User: The target is a CBS domain-containing protein from a Gemmatimonadales bacterium.

Target sequence: MPTVADIMTTDILTLGPDMSLRTAVEALGNERVTGAPVVVNGRLVGVVSASDIVEFQGANPAMERPGREDEDLREELGGPPRSDEDAQENPSSFFVDYWGDSESDLYQRFEGEEQRSWDLLAKYTVGEIMTRKVLTVRPVTPLKEAAGIMSNQGIHRLLVTENDTLVGIITTSDLVRAIADGTLNGEDA

Starting binder: SLYPASAAELAQYPNLYRIQPLPEPRRYRITYRADGRARELEVEARDERDATRKLLQAIADYLSN

Here is the predicted structure of the unmutated complex.
């Protein structure tokens, strides 16, 4: 029986919650991806996408911070996201977005930005905007179960964890590729 | 590279899948491959996300045989 481990991607970009948003933008661009899981010592703690960073800028455009004198406010913002997980929000755009529709042109979105926009990204961290509600399966999860979860939840990606440790990712494209030539069952037709 | 193909690339290289809106509202054509053969579905869906959900259900059904 084919499992998630048989087809999952294991060589994936991860971010840390203390990473600045500017560094995150650079990392996403360099790897040509539009989102990444966030880990602490290998443990999955959240996800962030290019859409999340763009939305954060739209909600806080060019608003100049008073500098570091407001450290208490910064610590508050570095905590949980503004919305609670029991607010019945849709899954993060990391799980929902079809990356094929969005070219990896994050640099182009920020290329024409003024220095103030880049300074804002340097002042905030991944942990301050990441989505903590993550959607996961285990490596031993059967592919049919993973496909069913993705269908029922309307998502294109699942993270793969073993004891909360991030070990991979599985996507709609991985599933389509896996069934394309009919070789999954290991038997001759 | 293992990144997903863009809609334009999928139209030229249909070795993954494609979700194409049809002229009728809320109608989509889904193309993909299974068992080395091209497969095609026409579905009613609210948007591309809902159409992708139906592709995923077709994959789940295939894997459940």
């Amino acid at each position: 029986m084919p499992t998630v481990a048989d087809i999952m991607t294991t060589d994936i970009l991860t971010l840390g919650p203390d990473m600045s948003l500017r560094t995150a933008v650079e990392a996403l661009g360099n790897e040509r991806v539009t989102g990444a899981p966030v880990v602490v010592n290998g443990r999955l703690v959240g996800v962030v996408s290019a859409s999340d960073i763009v939305e954060f800028q739209g909600a806080n455009p060019a608003m100049e911070r008073p500098g570091r004198e407001d450290e208490d406010l910064r610590e508050e913002l570095g905590g949980p996201p503004r919305s609670d997980e029991d607010a019945q929000e849709n899954p993060s755009s990391f799980f929902v977005d079809y990356w094929g529709d969005s070219e990896s042109d994050l640099y182009q979105r920020f290329e024409g930005e003024e220095q103030r926009s880049w300074d804002l990204l340097a002042k905030y961290t991944v942990g301050e905007i990441m989505t903590r509600k993550v959607l996961t399966v285990r490596p031993v999860t059967p592919l049919k179960e993973a496909a069913g979860i993705m269908s029922n939840q309307g998502i294109h990606r699942l993270l793969v964890t073993e004891n909360d440790t991030l070990v991979g990712i599985i996507t709609t494209s991985d599933l389509v590729r896996a069934i394309a030539d009919g070789t999954l069952n290991g038997e001759d037709a | 590279s293992l990144y997903p193909a863009s809609a334009a690339e999928l139209a030229q290289y249909p070795n993954l899948y494609r979700i194409q809106p049809l002229p009728e509202p809320r109608r989509y054509r889904i193309t993909y491959r299974a068992d080395g053969r091209a497969r095609e579905l026409e579905v009613e869906a609210r948007d591309e996300r809902d159409a992708t959900r139906k592709l995923l259900q077709a994959i789940a059904d295939y894997l459940s045989n």

All structures and effects here come from a model's assessment of the predicted interface, not from measurement.

Imagine a binder that differs from this one only by P4→S. How would its affinity compare?

Model: Predicted affinity is roughly unchanged. In a binder loop, P4 rests against target W99, while serine makes no lasting contact, so that touch seems dispensable. The starting binder remains the template, the best design so far.

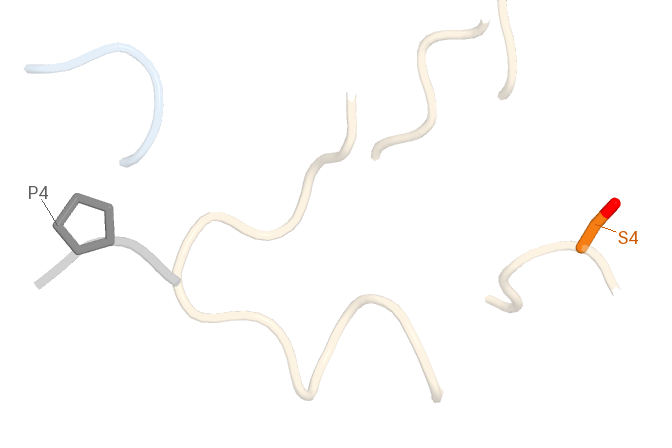
P4→S, with no target residue near enough to draw; close-ups show old side chains in gray, new ones in orange and target residues in blue. In every panel, a dashed line is a polar contact in that particular model; only those that persist from model to model count as bonds in the text.

User: Does binding get worse or better with L63→E?

Model: Far worse, the model predicts. L63, on the binder's second helix, packs against target L143, K144 and I179. With glutamate, the model cannot place the binder reliably. A charge probably suits this largely hydrophobic patch poorly, even with a lysine nearby. The template keeps leucine.

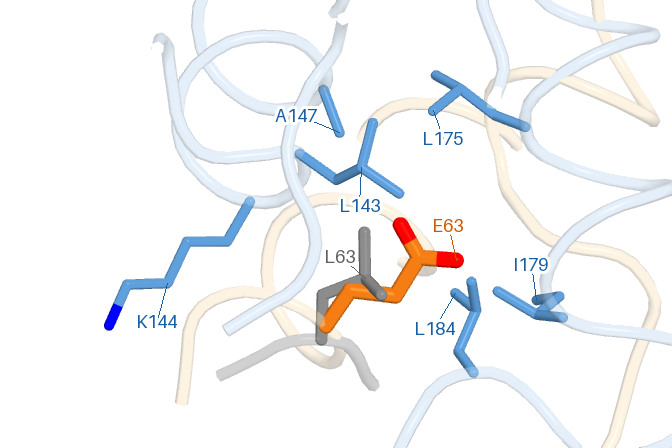
L63→E laid onto the template's pose, near target L143, K144 and I179.

User: Is R53→T tolerated without loss of affinity?

Model: Yes, and predicted affinity even improves. R53, on the same helix, lies against target S151 and hydrogen-bonds to it through the backbone. Threonine still touches S151, adds G154 and hydrogen-bonds to H156. The binder shifts, and its R49 reaches target Y98. A short hydroxyl side chain may let the helix settle closer to this target loop. This mutant becomes the template.

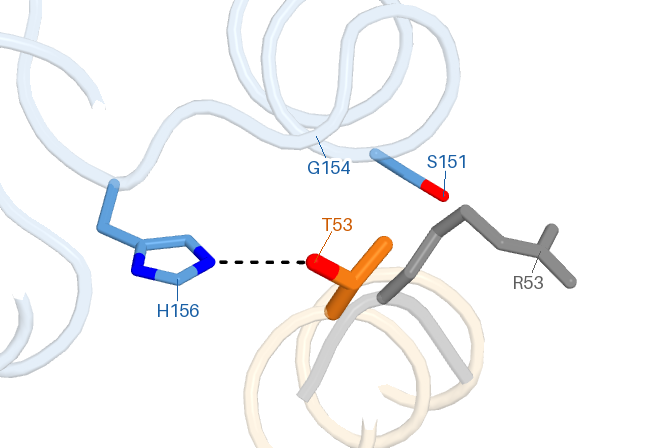
R53→T with target S151, G154 and H156.

User: Up, down, or flat: binding after R33→T?

Model: Flat, as modelled. Either residue, on the binder's second strand, sits against target A180, so arginine's length and charge seem to add little in this pose. Binder I59 loses touch with target V176 at no evident cost. R33 stays.

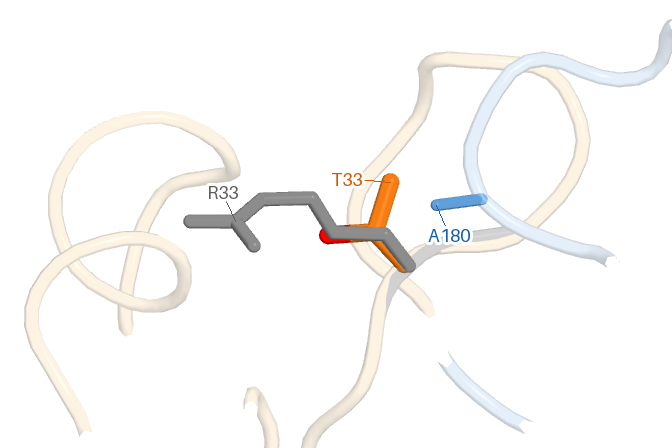
R33→T beside target A180.

User: How would affinity compare with T53→H + Y62→M + L63→Q?

Model: Expected affinity is far lower, and no dependable pose emerges. All three lie on the second helix, where T53 hydrogen-bonds to target H156, Y62 covers I179, and L63 meets L143 and K144. A polar residue at 63 is a suspect, given the glutamate result, but the effects cannot be separated. None is kept.

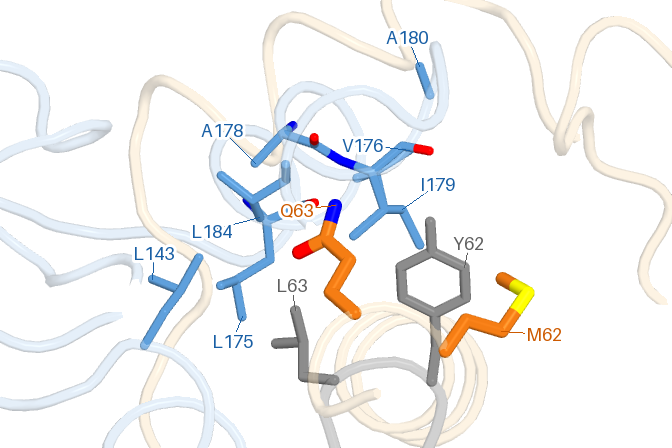
Y62→M and L63→Q laid onto the template's pose, near target L143, V176 and I179.

User: Does R49→D make binding worse or better?

Model: Worse, most likely. R49, on the second helix, lies along target V96, Y98 and H156. Aspartate forms hydrogen bonds involving Y98 and H156, and binder Y17 and T52 gain contacts, but it leaves V96 and puts a negative charge beside target D97. That repulsion plausibly outweighs the gains, so arginine stays.

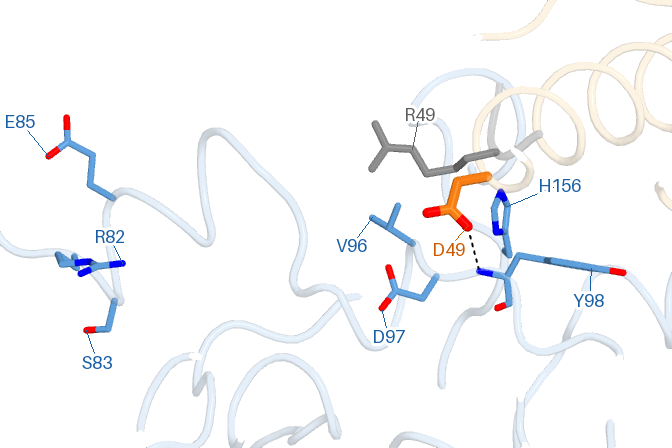
R49→D among target V96, D97, Y98 and H156.

User: Does affinity survive Y17→F + D35→N + T53→R?

Model: No, the predicted loss is large, and the binder's position becomes uncertain. In the template's loops, Y17 touches target T172 and V176, and D35 pairs its backbone with I179 and A180. T53→R gives up threonine's bond to target H156, but the starting binder docks with arginine there, so the loop changes probably contribute. The template stands.

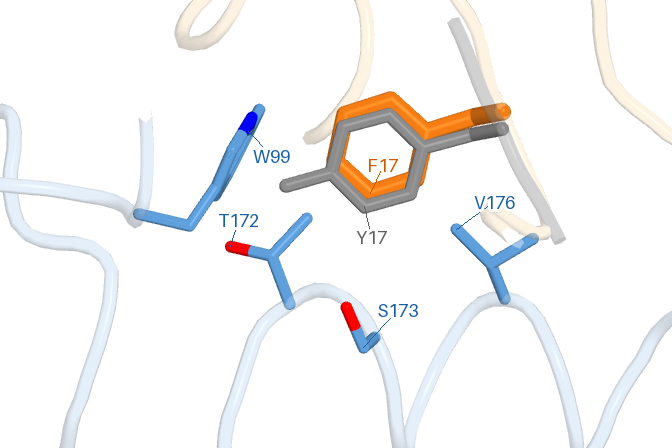
Y17→F near target W99, T172, S173 and V176.

User: Up, down, or flat after R33→A + R37→E + T53→R?

Model: Flat, by prediction. Alanine at 33 still contacts target A180, which position 37, on the third strand, only grazes with either side chain. R53 keeps target S151 and G154 but lacks the H156 bond. Binder R49 loses target Y98, while binder N15 gains hydrogen bonds to Y98 and S173, perhaps compensating. The template is unchanged.

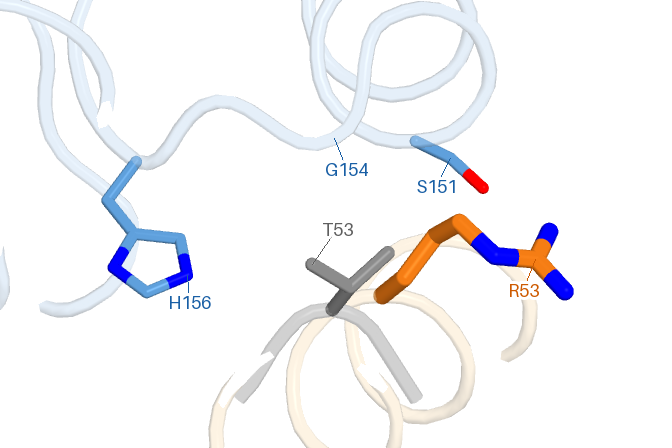
T53→R with target S151, G154 and H156.

User: Suppose the only difference from the template is Q12→R. How does affinity compare?

Model: Computed affinity is comparable. The pose shifts, but neither residue at this spot on the binder's first helix holds on to the target, which fits the lack of effect. Q12 stays in the template.

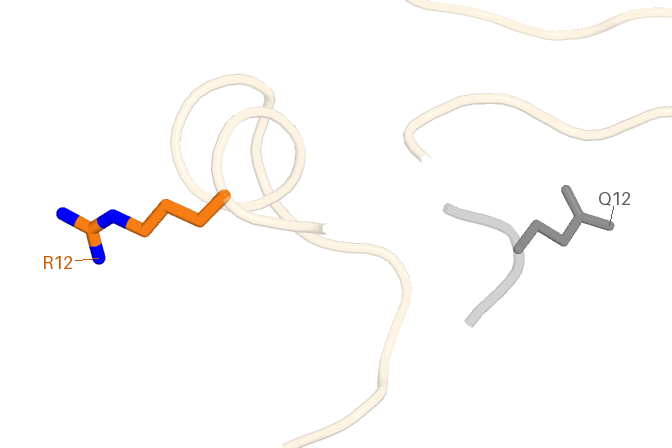
Q12→R, with no target residue close enough to show.

User: Worse or better binding with A60→F?

Model: Better, most likely. A60, on the second helix, reaches only target A147. Phenylalanine spreads over K144, A147 and G148, and binder T52 picks up target T172. Alanine and glycine leave an open patch on the target helix, which a broad ring can plausibly cover. This is the new template.

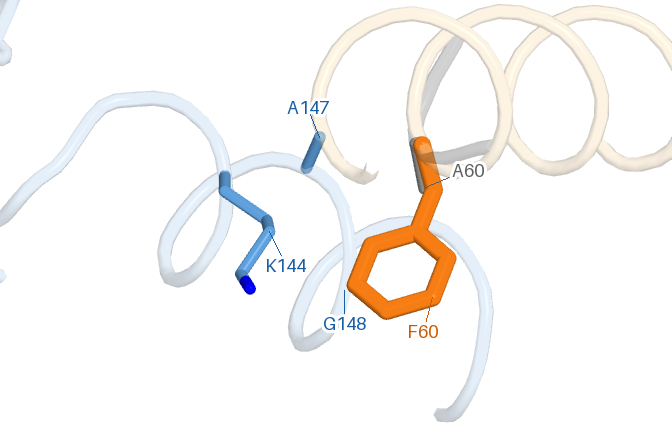
A60→F against target K144, A147 and G148.

User: On this template, is R33→T tolerated?

Model: No, predicted affinity drops sharply. R33 now forms a salt bridge with target D181, and threonine keeps only the A180 contact. The binder shifts: its Y17 and T52 leave target T172, and its L2 meets target D11, I12 and L13. The same substitution is neutral on the earlier template, so arginine seems to matter once the pose lets it reach D181. It stays.

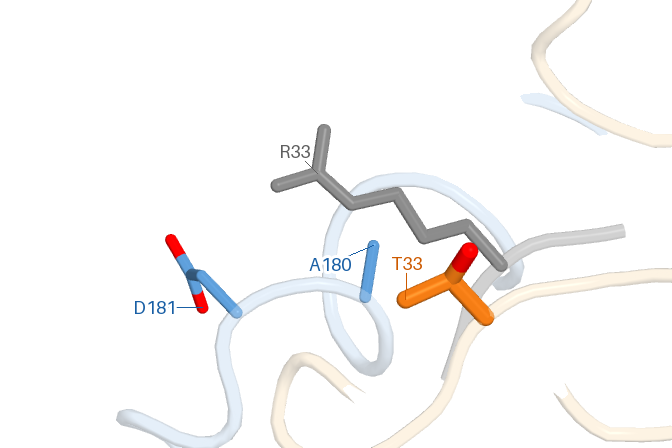
R33→T near target A180 and D181.

User: Up, down, or flat for P14→H + A34→V + L63→E?

Model: Far down in the prediction, with no trustworthy placement. In the template, loop residue P14 just brushes target R177, strand residue A34 sits on I179, and L63 contacts L143 and K144. L63→E alone is already very damaging on the starting binder and could account for this, so little can be said of the other two. All are dropped.

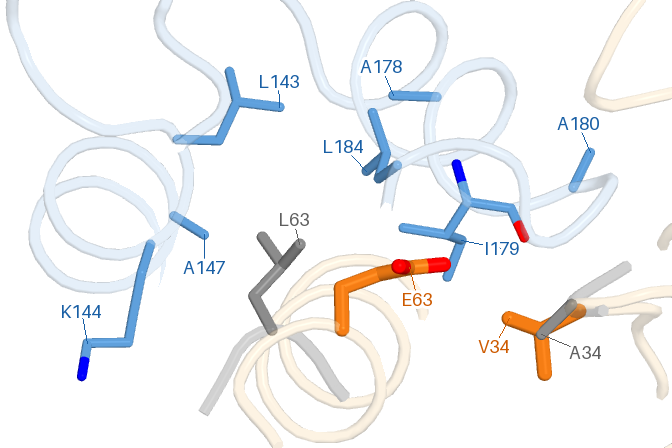
A34→V and L63→E laid onto the template's pose, near target L143, K144 and I179.

User: How would a D35→Y mutant compare in affinity?

Model: Its modelled affinity is much lower, and the model settles on no clear pose. D35 makes backbone-to-backbone hydrogen bonds with target I179 and A180. Tyrosine has the same backbone groups, so those contacts alone do not explain the loss. Aspartate may help shape this loop, or the ring may crowd it. D35 is retained.

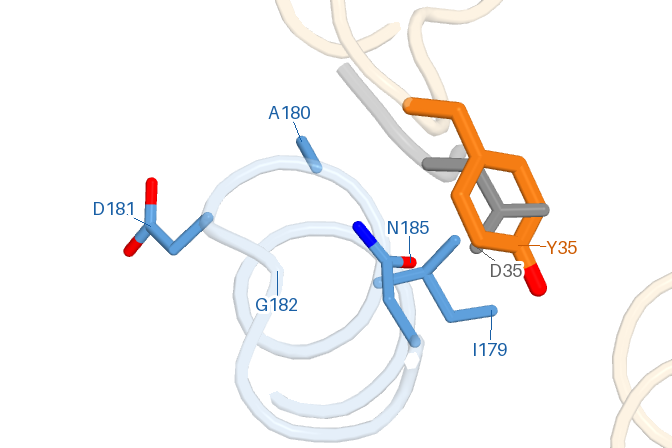
D35→Y near target I179, A180, D181 and N185.

User: Does Y13→L leave binding worse or better?

Model: Worse, most likely. Y13, in a binder loop, has no persistent target contact, whereas leucine reaches target W99. The pose moves: binder L16 and L55 gain target V176, but R49 loses a backbone hydrogen bond with target H156 and T52 loses T172. The trade may be unfavorable, and it is not carried forward.

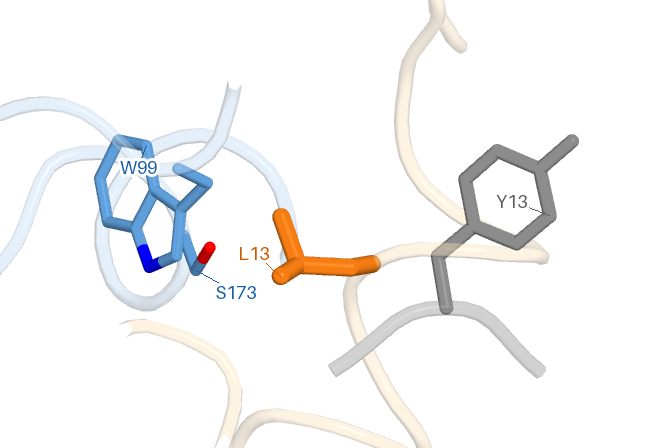
Y13→L near target W99 and S173.

User: Is A5→P + Q12→R + Y13→L tolerated without loss of affinity?

Model: Yes, and expected affinity rises. None of these positions, in the first helix and its flanking loops, engages the target steadily before or after, and binder Y17 loses target V176. The contacts do not explain the gain. Proline might stiffen its loop, but A5→P is never seen alone, and the other two do not help singly, so credit belongs to the combination. It becomes the template.

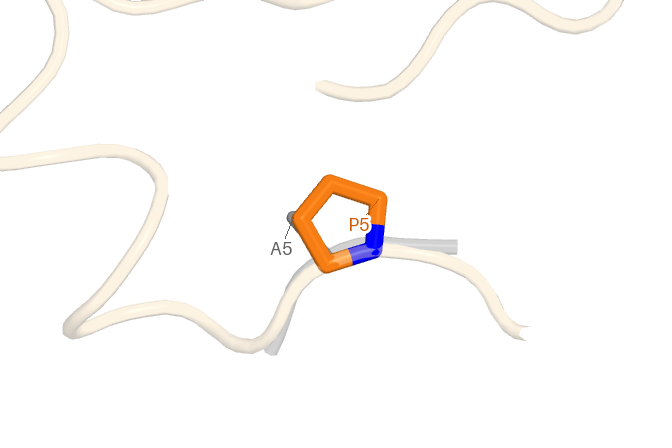
A5→P, with no target residue within drawing range.

User: Up, down, or flat with N15→P + L16→G + F60→A?

Model: Steeply down, as computed, and the binder docks differently. In the loop, N15's backbone hydrogen bond with target S173 and L16's packing against R177 both vanish. Alanine at 60 touches target S151 instead of covering K144, A147 and G148. Losing the ring probably hurts, given its earlier benefit, but each substitution's share is unknown. The template holds.

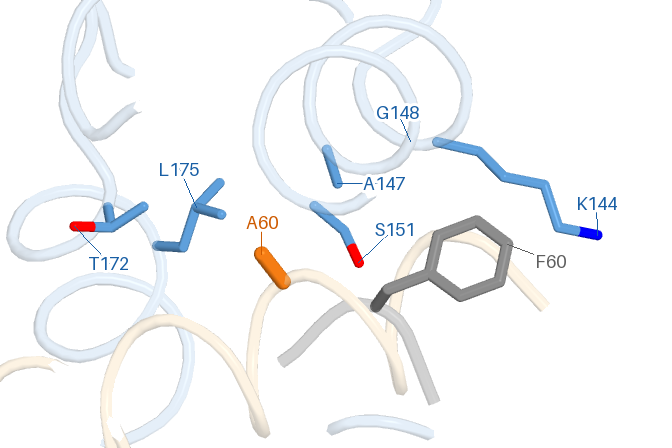
F60→A near target K144, A147, G148 and S151.

User: Which design comes out best overall?

Model: The one carrying A5→P + Q12→R + Y13→L + R53→T + A60→F. It has a confidently modelled interface and is predicted to bind far better than the starting binder.

Final binder: SLYPPSAAELARLPNLYRIQPLPEPRRYRITYRADGRARELEVEARDERDATTKLLQAIFDYLSN

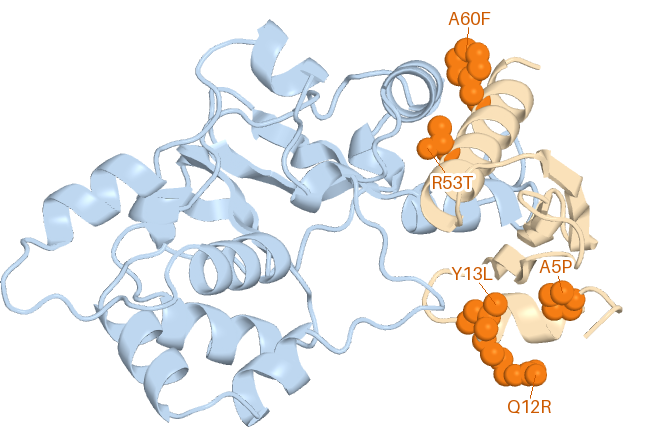
The final complex, with the target in pale blue, the binder in pale orange and side chains that differ from the start as orange spheres.

User: What does this target want from a binder?

Model: The predictions favor a helix with a hydrophobic face: binder L56 on target M150, I59 on L175, V176 and I179, an aromatic ring at 60 over A147 and G148, and leucine at 63 against L143 and K144. Positions 56 and 59 are never varied, so their role is inferred from contacts. At 53, they favor a small hydrogen-bonding threonine facing target H156.

Around that core, they favor arginines at 49 and 33, paired in the final model with target D97 and D181, and aspartate at 35, in the loop whose backbone bonds to target I179 and A180. Binder residues 15 to 17 add contacts with target T172, S173 and R177.

They disfavor a negative charge at 63 or 49, tyrosine at 35, and shortening R33 once it reaches target D181. Positions 4 and 12 look permissive, while leucine at 13 is favored only together with P5 and R12.